# Side-Chain Substitutions in a Nanobody Against a Methanoregula Response Regulator

A surface that mixes hydrocarbon, charge and backbone sets a binder several chemical tasks at once. Nonpolar groups must be covered, while polar groups stripped of water need new partners. The site on this target, a response regulator from Methanoregula sp. (possibly a single domain of it), posed that problem with a helix bearing leucines and glutamates beside an extended loop.

Target sequence: MTEKTVLIVEDEGLIALHLTETLENRRFRIIGTVHSGEMALQTLEKSQKPDLIIMDIGLTGSLDGIETARKIRQQYTIPIIFLTAYSDKNRMEKAKELSAVEYLIKPVTEEDLLTAIRNALDMPKP

Starting nanobody: DVQLQASGGGSVQAGGSLRLSCVASQNLSSNYIMGWYRQVPGSQRERVALIGGDVTRYAGSVEGRFTISRDNAKNSIYLQMNNLKPEDSAVYYCRALDMRSYWGQGTQVTVSS

The predicted pose of the binder on its target:
Amino acid sequence: MTEKTVLIVEDEGLIALHLTETLENRRFRIIGTVHSGEMALQTLEKSQKPDLIIMDIGLTGSLDGIETARKIRQQYTIPIIFLTAYSDKNRMEKAKELSAVEYLIKPVTEEDLLTAIRNALDMPKP
Amino acid sequence: DVQLQASGGGSVQAGGSLRLSCVASQNLSSNYIMGWYRQVPGSQRERVALIGGDVTRYAGSVEGRFTISRDNAKNSIYLQMNNLKPEDSAVYYCRALDMRSYWGQGTQVTVSS
Repeated sequence: MTEKTVLIVEDEGLIALHLTETLENRRFRIIGTVHSGEMALQTLEKSQKPDLIIMDIGLTGSLDGIETARKIRQQYTIPIIFLTAYSDKNRMEKAKELSAVEYLIKPVTEEDLLTAIRNALDMPKP
Repeated sequence: DVQLQASGGGSVQAGGSLRLSCVASQNLSSNYIMGWYRQVPGSQRERVALIGGDVTRYAGSVEGRFTISRDNAKNSIYLQMNNLKPEDSAVYYCRALDMRSYWGQGTQVTVSS
């Protein structure tokens, strides 16, 4: 079986480290961690395409997570899991317009993360 | 392509110390994740320590004994290993996780009783 690959798009170091630890413990392969939507788009153009993207919905910089996802959907169908806070209600409503998207409210538990990944990848329950 | 060069391994008696170094061939973003992993023959590679920005994380088996640090000016990370035990014997690999995952060649650490 080929390990599923993940790109992490997150500008908070603690969250990125937590995701890396959690996913590696479950035999996912992290192909990259980037801190902006611009770098996520660059990674998709220049590097191996991941099976899954985990992305902070409230990215800072010129592209937030929603606009980044819209640009990704112009060329790719890679599943996206958004990480969001309750304060991001407007972004969460906009995220419902995108296909192949799941979301999780921070703080993210391992159990909720794995469930969202299984749903996004259409994987059977262990 | 980024190349990582790990060094500083060697043989020590239990209770001793070693400091591992890992130099990247070019500047990586200051927010990328770097870390140390180790492997004994026949086992899976084990995550030892991670650093991302100013945040560090350690495997439970090394917490309190090992310290990861970064010197961005030298494109380097380090692993200070204190109070070494025979079970710490392994090949140690450094890793940089940025737009791609990069692995260094290993450096052998051997701790004798």

Residues are numbered sequentially along each chain, without an antibody numbering scheme. All structures and binding outcomes described here were computed, and none was measured.

In the starting model, the nanobody's Ile33, Leu50 and Val55 gathered around Leu17 of the target helix. Its Tyr37, Arg47 and Arg95 converged on the target's Glu24, and its CDR3 loop ran along target residues Ile30 to Thr33. Each candidate was made from, and compared with, the best design so far, called the parent sequence.

## Leu97→Trp

Leu97, in CDR3, lay against the target's Ile30, Gly32 and Thr33, with a backbone hydrogen bond to Thr33. With tryptophan there, the candidate was far inferior by the score, and no reliable binding pose emerged. The large indole may have been hard to accommodate in this sequence context.

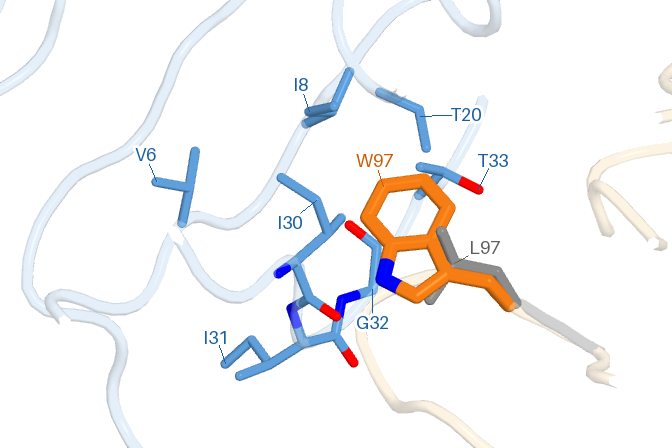
Leu97→Trp overlaid on the parent's pose near target Thr20 and Ile30 to Thr33, with the old side chain gray, the new one orange and target residues blue. Dashes in these pictures mark polar contacts in a single prediction; the text counts only contacts that most of the models share.

## Ser101→Glu

Ser101, also in CDR3, made a backbone-to-backbone hydrogen bond with the target's Ile31. Glutamate proved superior by the score and entered the parent sequence. It kept that bond and added a salt bridge to the target's Arg29, which probably explained the gain.

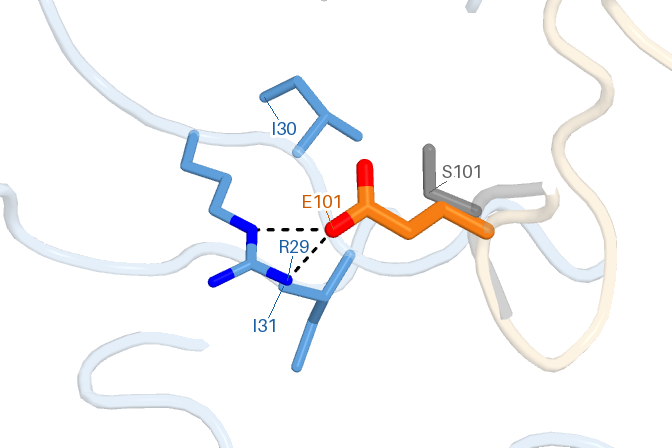
Ser101→Glu beside target Arg29, Ile30 and Ile31.

## Arg57→Asn and Glu101→Tyr

Arg57, in CDR2, formed a salt bridge with the target's Glu21, as Glu101 did with Arg29. Replacing both gave a far inferior score. The complex could not be modelled with confidence, plausibly because two charge pairs were removed together.

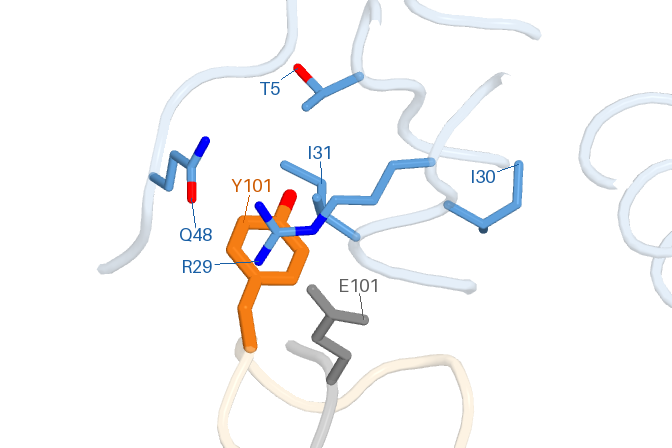
Glu101→Tyr overlaid on the parent's pose near target Arg29, Ile30 and Ile31.

## Arg57→Leu

Here only Arg57 changed, giving up its charge pairing with the target's Glu21. The score was about level, and the parent was retained. Leucine rested against the target's Leu17, His18 and Glu21, so nonpolar packing apparently compensated for the salt bridge.

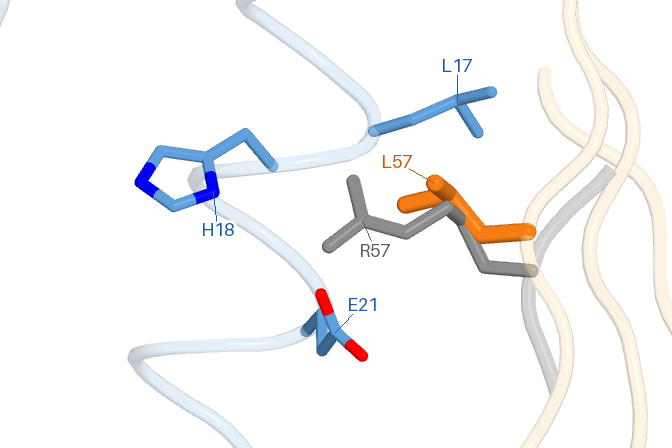
Arg57→Leu beside target Leu17, His18 and Glu21.

## Ser29→Tyr and Leu97→Trp

Ser29, in CDR1, had no consistent target contact, while Leu97 touched the target's Ile30 and Thr33. This candidate was superior by the score and became the parent sequence.

Tyr29 only grazed the target's His35. Trp97 covered Thr20, Ile30, Gly32 and Thr33 and hydrogen-bonded to the Ile30 backbone, while the nanobody's Arg95 lost its bond to that backbone. Since the same tryptophan had fared badly before, its value seemed to depend on Tyr29, Glu101 or both.

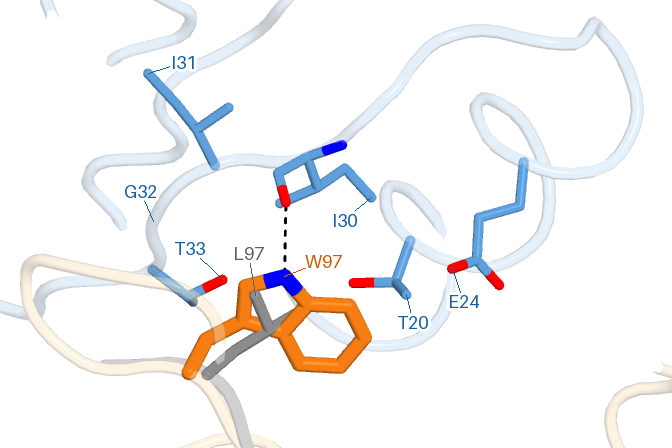
Leu97→Trp beside target Thr20, Glu24 and Ile30 to Thr33.

## Asp98→Leu and Met99→Arg

In CDR3, Asp98 paired backbones with the target's Thr33. Met99 leaned on the target's Gln42 and Thr43 and made a backbone hydrogen bond to Ser47. The double substitution was far inferior by the score and yielded no dependable pose. Losing an acid and gaining a base may have disturbed the loop, though neither change was isolated here.

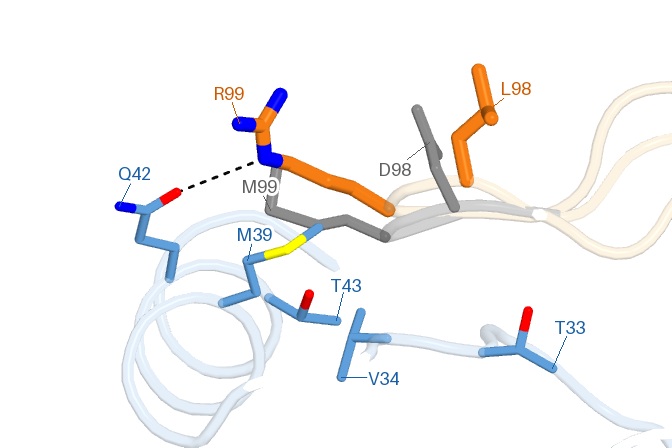
Asp98→Leu and Met99→Arg near target Thr33, Met39, Gln42 and Thr43.

## Trp97→Gly and Asp98→Asn

Trp97 spanned the target's helix and loop, next to the backbone bond between Asp98 and target Thr33. By the score, this pair of substitutions was far inferior. No convincing complex formed, perhaps because glycine removed the ring's packing and made CDR3 more flexible.

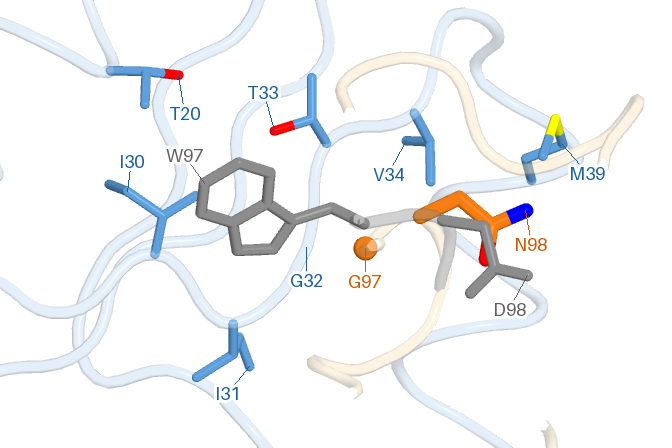
Trp97→Gly and Asp98→Asn near target Thr20, Ile30, Thr33 and Met39.

## Arg57→His and Trp97→Phe

Arg57 touched the target's Leu17 and paired with Glu21, and Trp97 hydrogen-bonded to the target's Ile30. A far inferior score followed, and the pose was uncertain. Phenylalanine lacks the indole NH and histidine is mostly uncharged at neutral pH, so either could have cost a polar interaction.

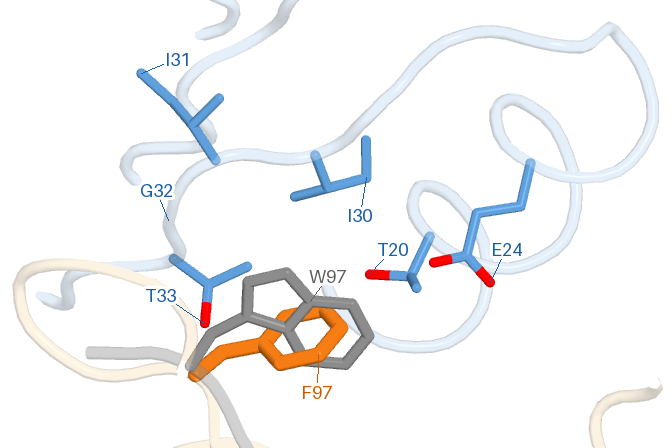
Trp97→Phe near target Thr20, Glu24 and Ile30 to Thr33.

## Met99→His and Glu101→Gln

Met99 contacted the target's Gln42 and Thr43, while Glu101 paired with its Arg29. The candidate was far inferior by the score and could not be placed reliably. Glutamine cannot form the salt bridge, and histidine is less pliable than methionine, so both may have contributed.

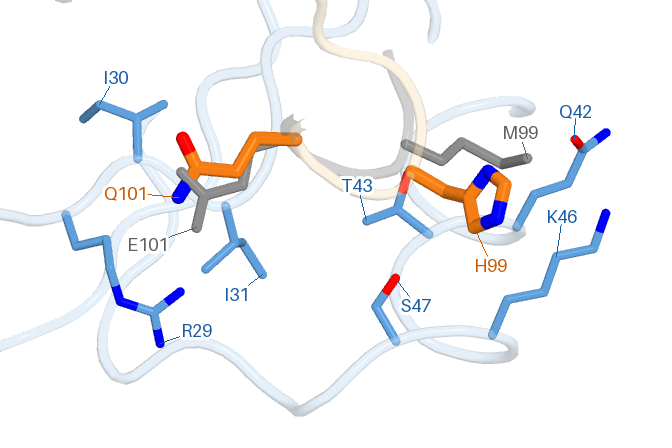
Met99→His and Glu101→Gln near target Arg29, Ile31, Gln42 and Thr43.

## Leu50→Tyr and Trp97→Gln

Leu50, in CDR2, sat against the target's Leu17 and Thr20, and Trp97 also reached Thr20. Changing both left the design far inferior by the score, without a trustworthy pose. Tyrosine may have crowded the helix while glutamine surrendered the indole's broad surface.

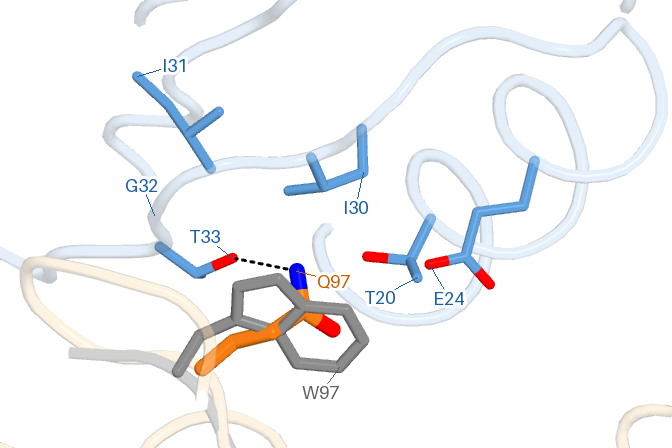
Trp97→Gln near target Thr20, Glu24 and Ile30 to Thr33.

## Leu50→Tyr and Gly52→Pro

Along with Leu50 on the target's Leu17 and Thr20, this candidate altered Gly52, a CDR2 residue that brushed target Gly13 and Leu17. Its score was far inferior, and no binding mode was well defined. The bulk of tyrosine or the backbone restriction of proline could have been responsible.

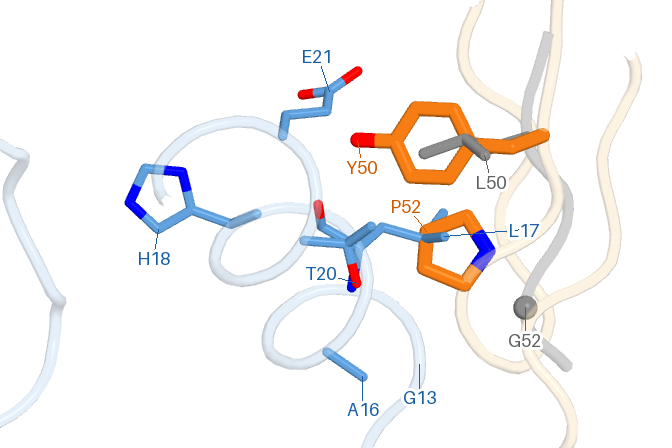
Leu50→Tyr and Gly52→Pro overlaid on the parent's pose near target Gly13, Leu17 and Thr20.

## Tyr29→Ser and Leu50→Ile

Tyr29 lightly touched the target's His35, and Leu50 met its Leu17 and Thr20. The result was far inferior by the score. Ser29 made no lasting contact, and Ile50 kept Leu17 but lost Thr20. Isoleucine's earlier branching may have fitted poorly, but the reversion also restored the Ser29 and Trp97 combination of the first candidate.

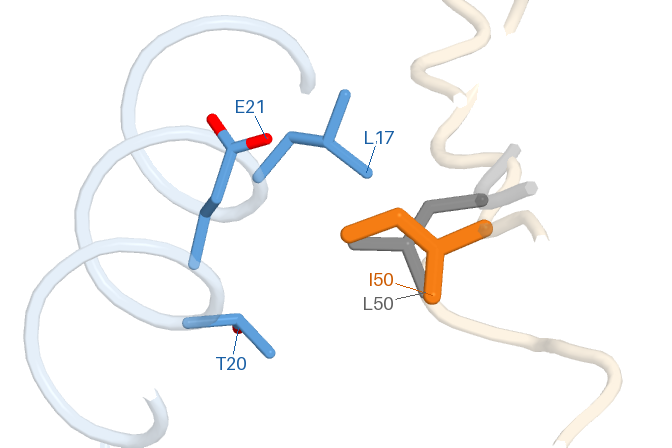
Leu50→Ile beside target Leu17, Thr20 and Glu21.

## Arg57→Gln

Arg57 combined packing on the target's Leu17 and Glu21 with a salt bridge to the latter. Glutamine was far inferior by the score. It hydrogen-bonded to Glu21 and still lay against it, but no longer reached Leu17. The position seemed to need either positive charge or nonpolar packing, and a neutral amide supplied neither well.

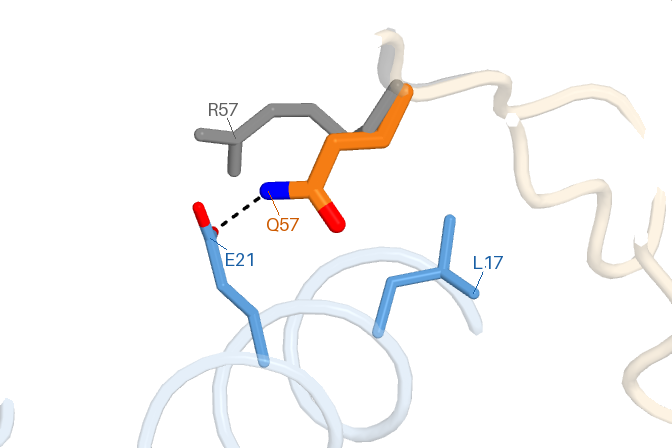
Arg57→Gln beside target Leu17 and Glu21.

## Ile33→Met and Trp97→Tyr

Ile33, in CDR1, contacted the target's Ala16, Leu17 and Thr33, while Trp97 lay across Thr20 and the target loop. The score placed this candidate as far inferior.

Met33 touched Leu17 and Thr20 but left Ala16 and Thr33. Tyr97 lost Gly32 and hydrogen-bonded to Glu24 instead of Ile30. Elsewhere, the nanobody's Arg95 regained its bond to Ile30, and Tyr29 reached target Met39. These additions apparently did not offset the altered packing.

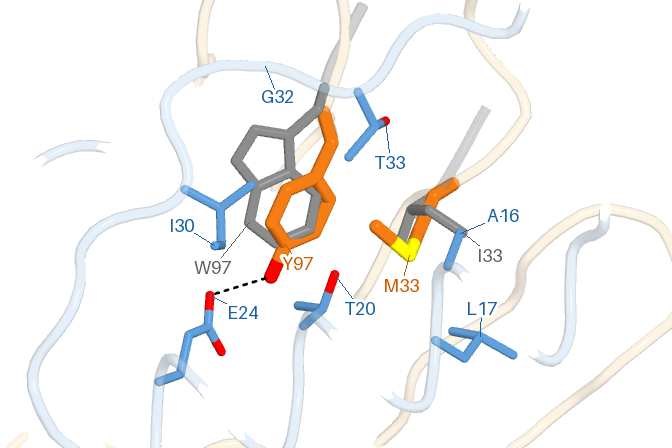
Ile33→Met and Trp97→Tyr beside target Ala16, Leu17, Thr20, Glu24, Ile30 and Thr33.

## Asp98→Leu

Asp98 engaged the target only through its backbone bond with Thr33. On its own, leucine made the design far inferior by the score. The bond survived and Leu98 reached the target's Met39, although the nanobody's Met99 slipped off Thr43. These contacts did not readily explain so large a decline.

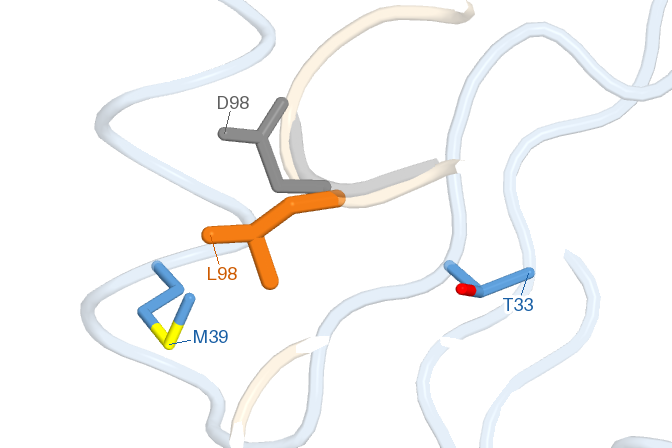
Asp98→Leu beside target Thr33 and Met39.

## Val55→Ala

Val55, in CDR2, rested on the target's Leu14 and Leu17. Alanine was superior by the score and was carried forward. It touched only Leu14, and the nanobody's Arg57 stopped packing against Glu21 while keeping the salt bridge. The smaller side chain may have eased crowding, but the contacts alone did not account for the gain.

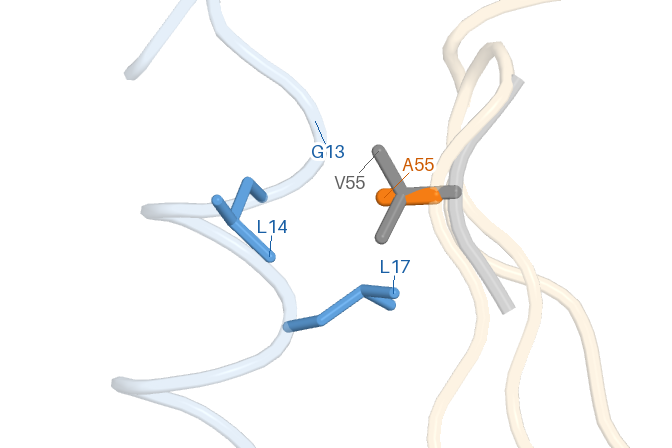
Val55→Ala beside target Gly13, Leu14 and Leu17.

## Arg57→Leu alongside Ala55

In the new parent sequence, Arg57 touched the target's Leu17 and paired with Glu21. The score was essentially unchanged by leucine, so arginine stayed. Leu57 lay against Leu17 and Glu21, again suggesting an even exchange of charge pairing for nonpolar contact.

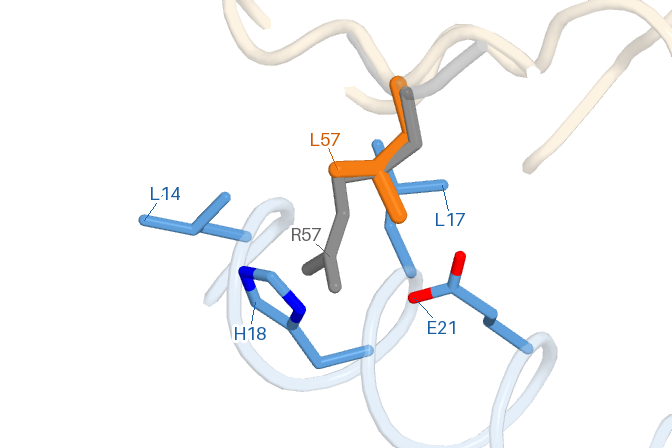
Arg57→Leu beside target Leu14, Leu17, His18 and Glu21.

## Tyr32→Ser and Gly52→Ala

Tyr32, in CDR1, packed against the target's His35 and Met39, whereas Gly52 scarcely reached its Gly13 and Leu17. Together the substitutions were superior by the score, and both were kept. Ser32 made no steady contact, but Ala52 settled against Gly13 and Leu17. Its methyl group plausibly filled a small gap, although removal of the tyrosine could also have helped.

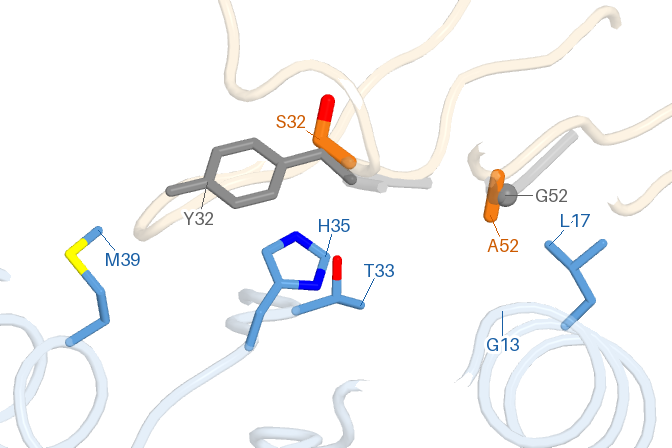
Tyr32→Ser and Gly52→Ala near target Gly13, Leu17, His35 and Met39.

## Arg95→Glu

Arg95, in CDR3, formed a salt bridge with the target's Glu24. Reversing the charge was far inferior by the score. Glu95 sat close to Glu24, where repulsion was the likely penalty. The nanobody's Arg57 also lost contact with target His18, and Trp97 with Thr20.

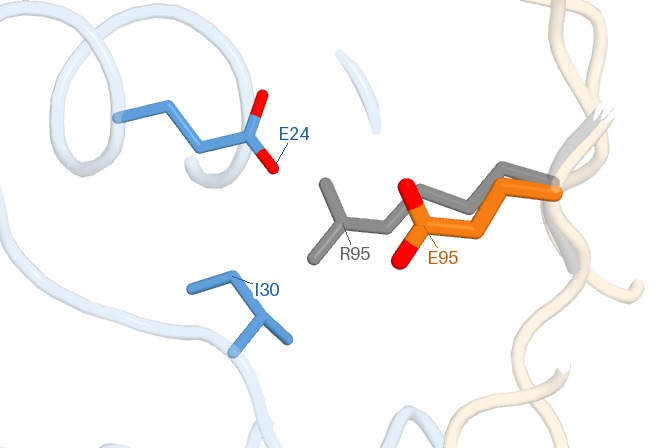
Arg95→Glu beside target Glu24 and Ile30.

## The resulting design

The best design carried Ser29→Tyr, Tyr32→Ser, Gly52→Ala, Val55→Ala, Leu97→Trp and Ser101→Glu. It was far superior to the starting nanobody by the score, and its interface was predicted with confidence.

Final nanobody: DVQLQASGGGSVQAGGSLRLSCVASQNLYSNSIMGWYRQVPGSQRERVALIAGDATRYAGSVEGRFTISRDNAKNSIYLQMNNLKPEDSAVYYCRAWDMREYWGQGTQVTVSS

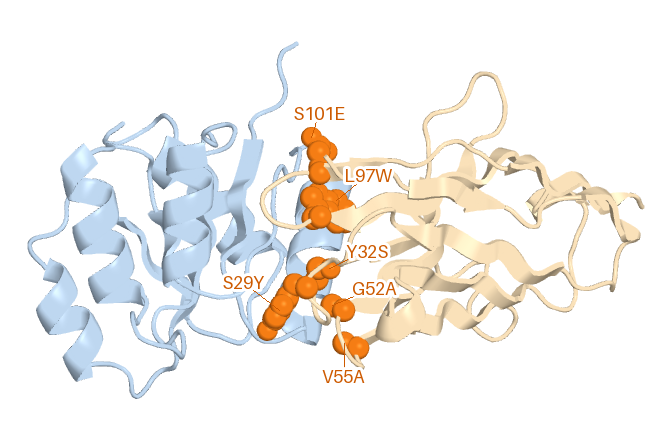
The whole final complex, with the target pale blue, the nanobody pale orange and side chains that differ from the start as orange spheres.

## What the predictions favored for this target

On the target helix around Leu17, the predictions favored compact nonpolar side chains: the nanobody's Ile33 and Leu50, with alanines at 52 and 55. Position 57 accepted arginine or leucine, but not glutamine.

Charges were best matched by their opposites. The target's Glu24 was met by the nanobody's Arg47 and Arg95, with a hydrogen bond from Tyr37, while the target's Arg29 favored glutamate at position 101.

Along the target loop, the preferred CDR3 kept backbone bonds from Asp98 to Thr33 and from Glu101 to Ile31, with Met99 against the target's Met39, Gln42 and Thr43. Trp97 linked helix and loop, though it was favored only in the company of Tyr29 and Glu101.

The clearest changes to avoid were an acid at 95 and leucine at 98, each disfavored on its own. Replacing Leu50 or Trp97, or placing proline at 52, also scored poorly, but always alongside another substitution, so those warnings were less certain.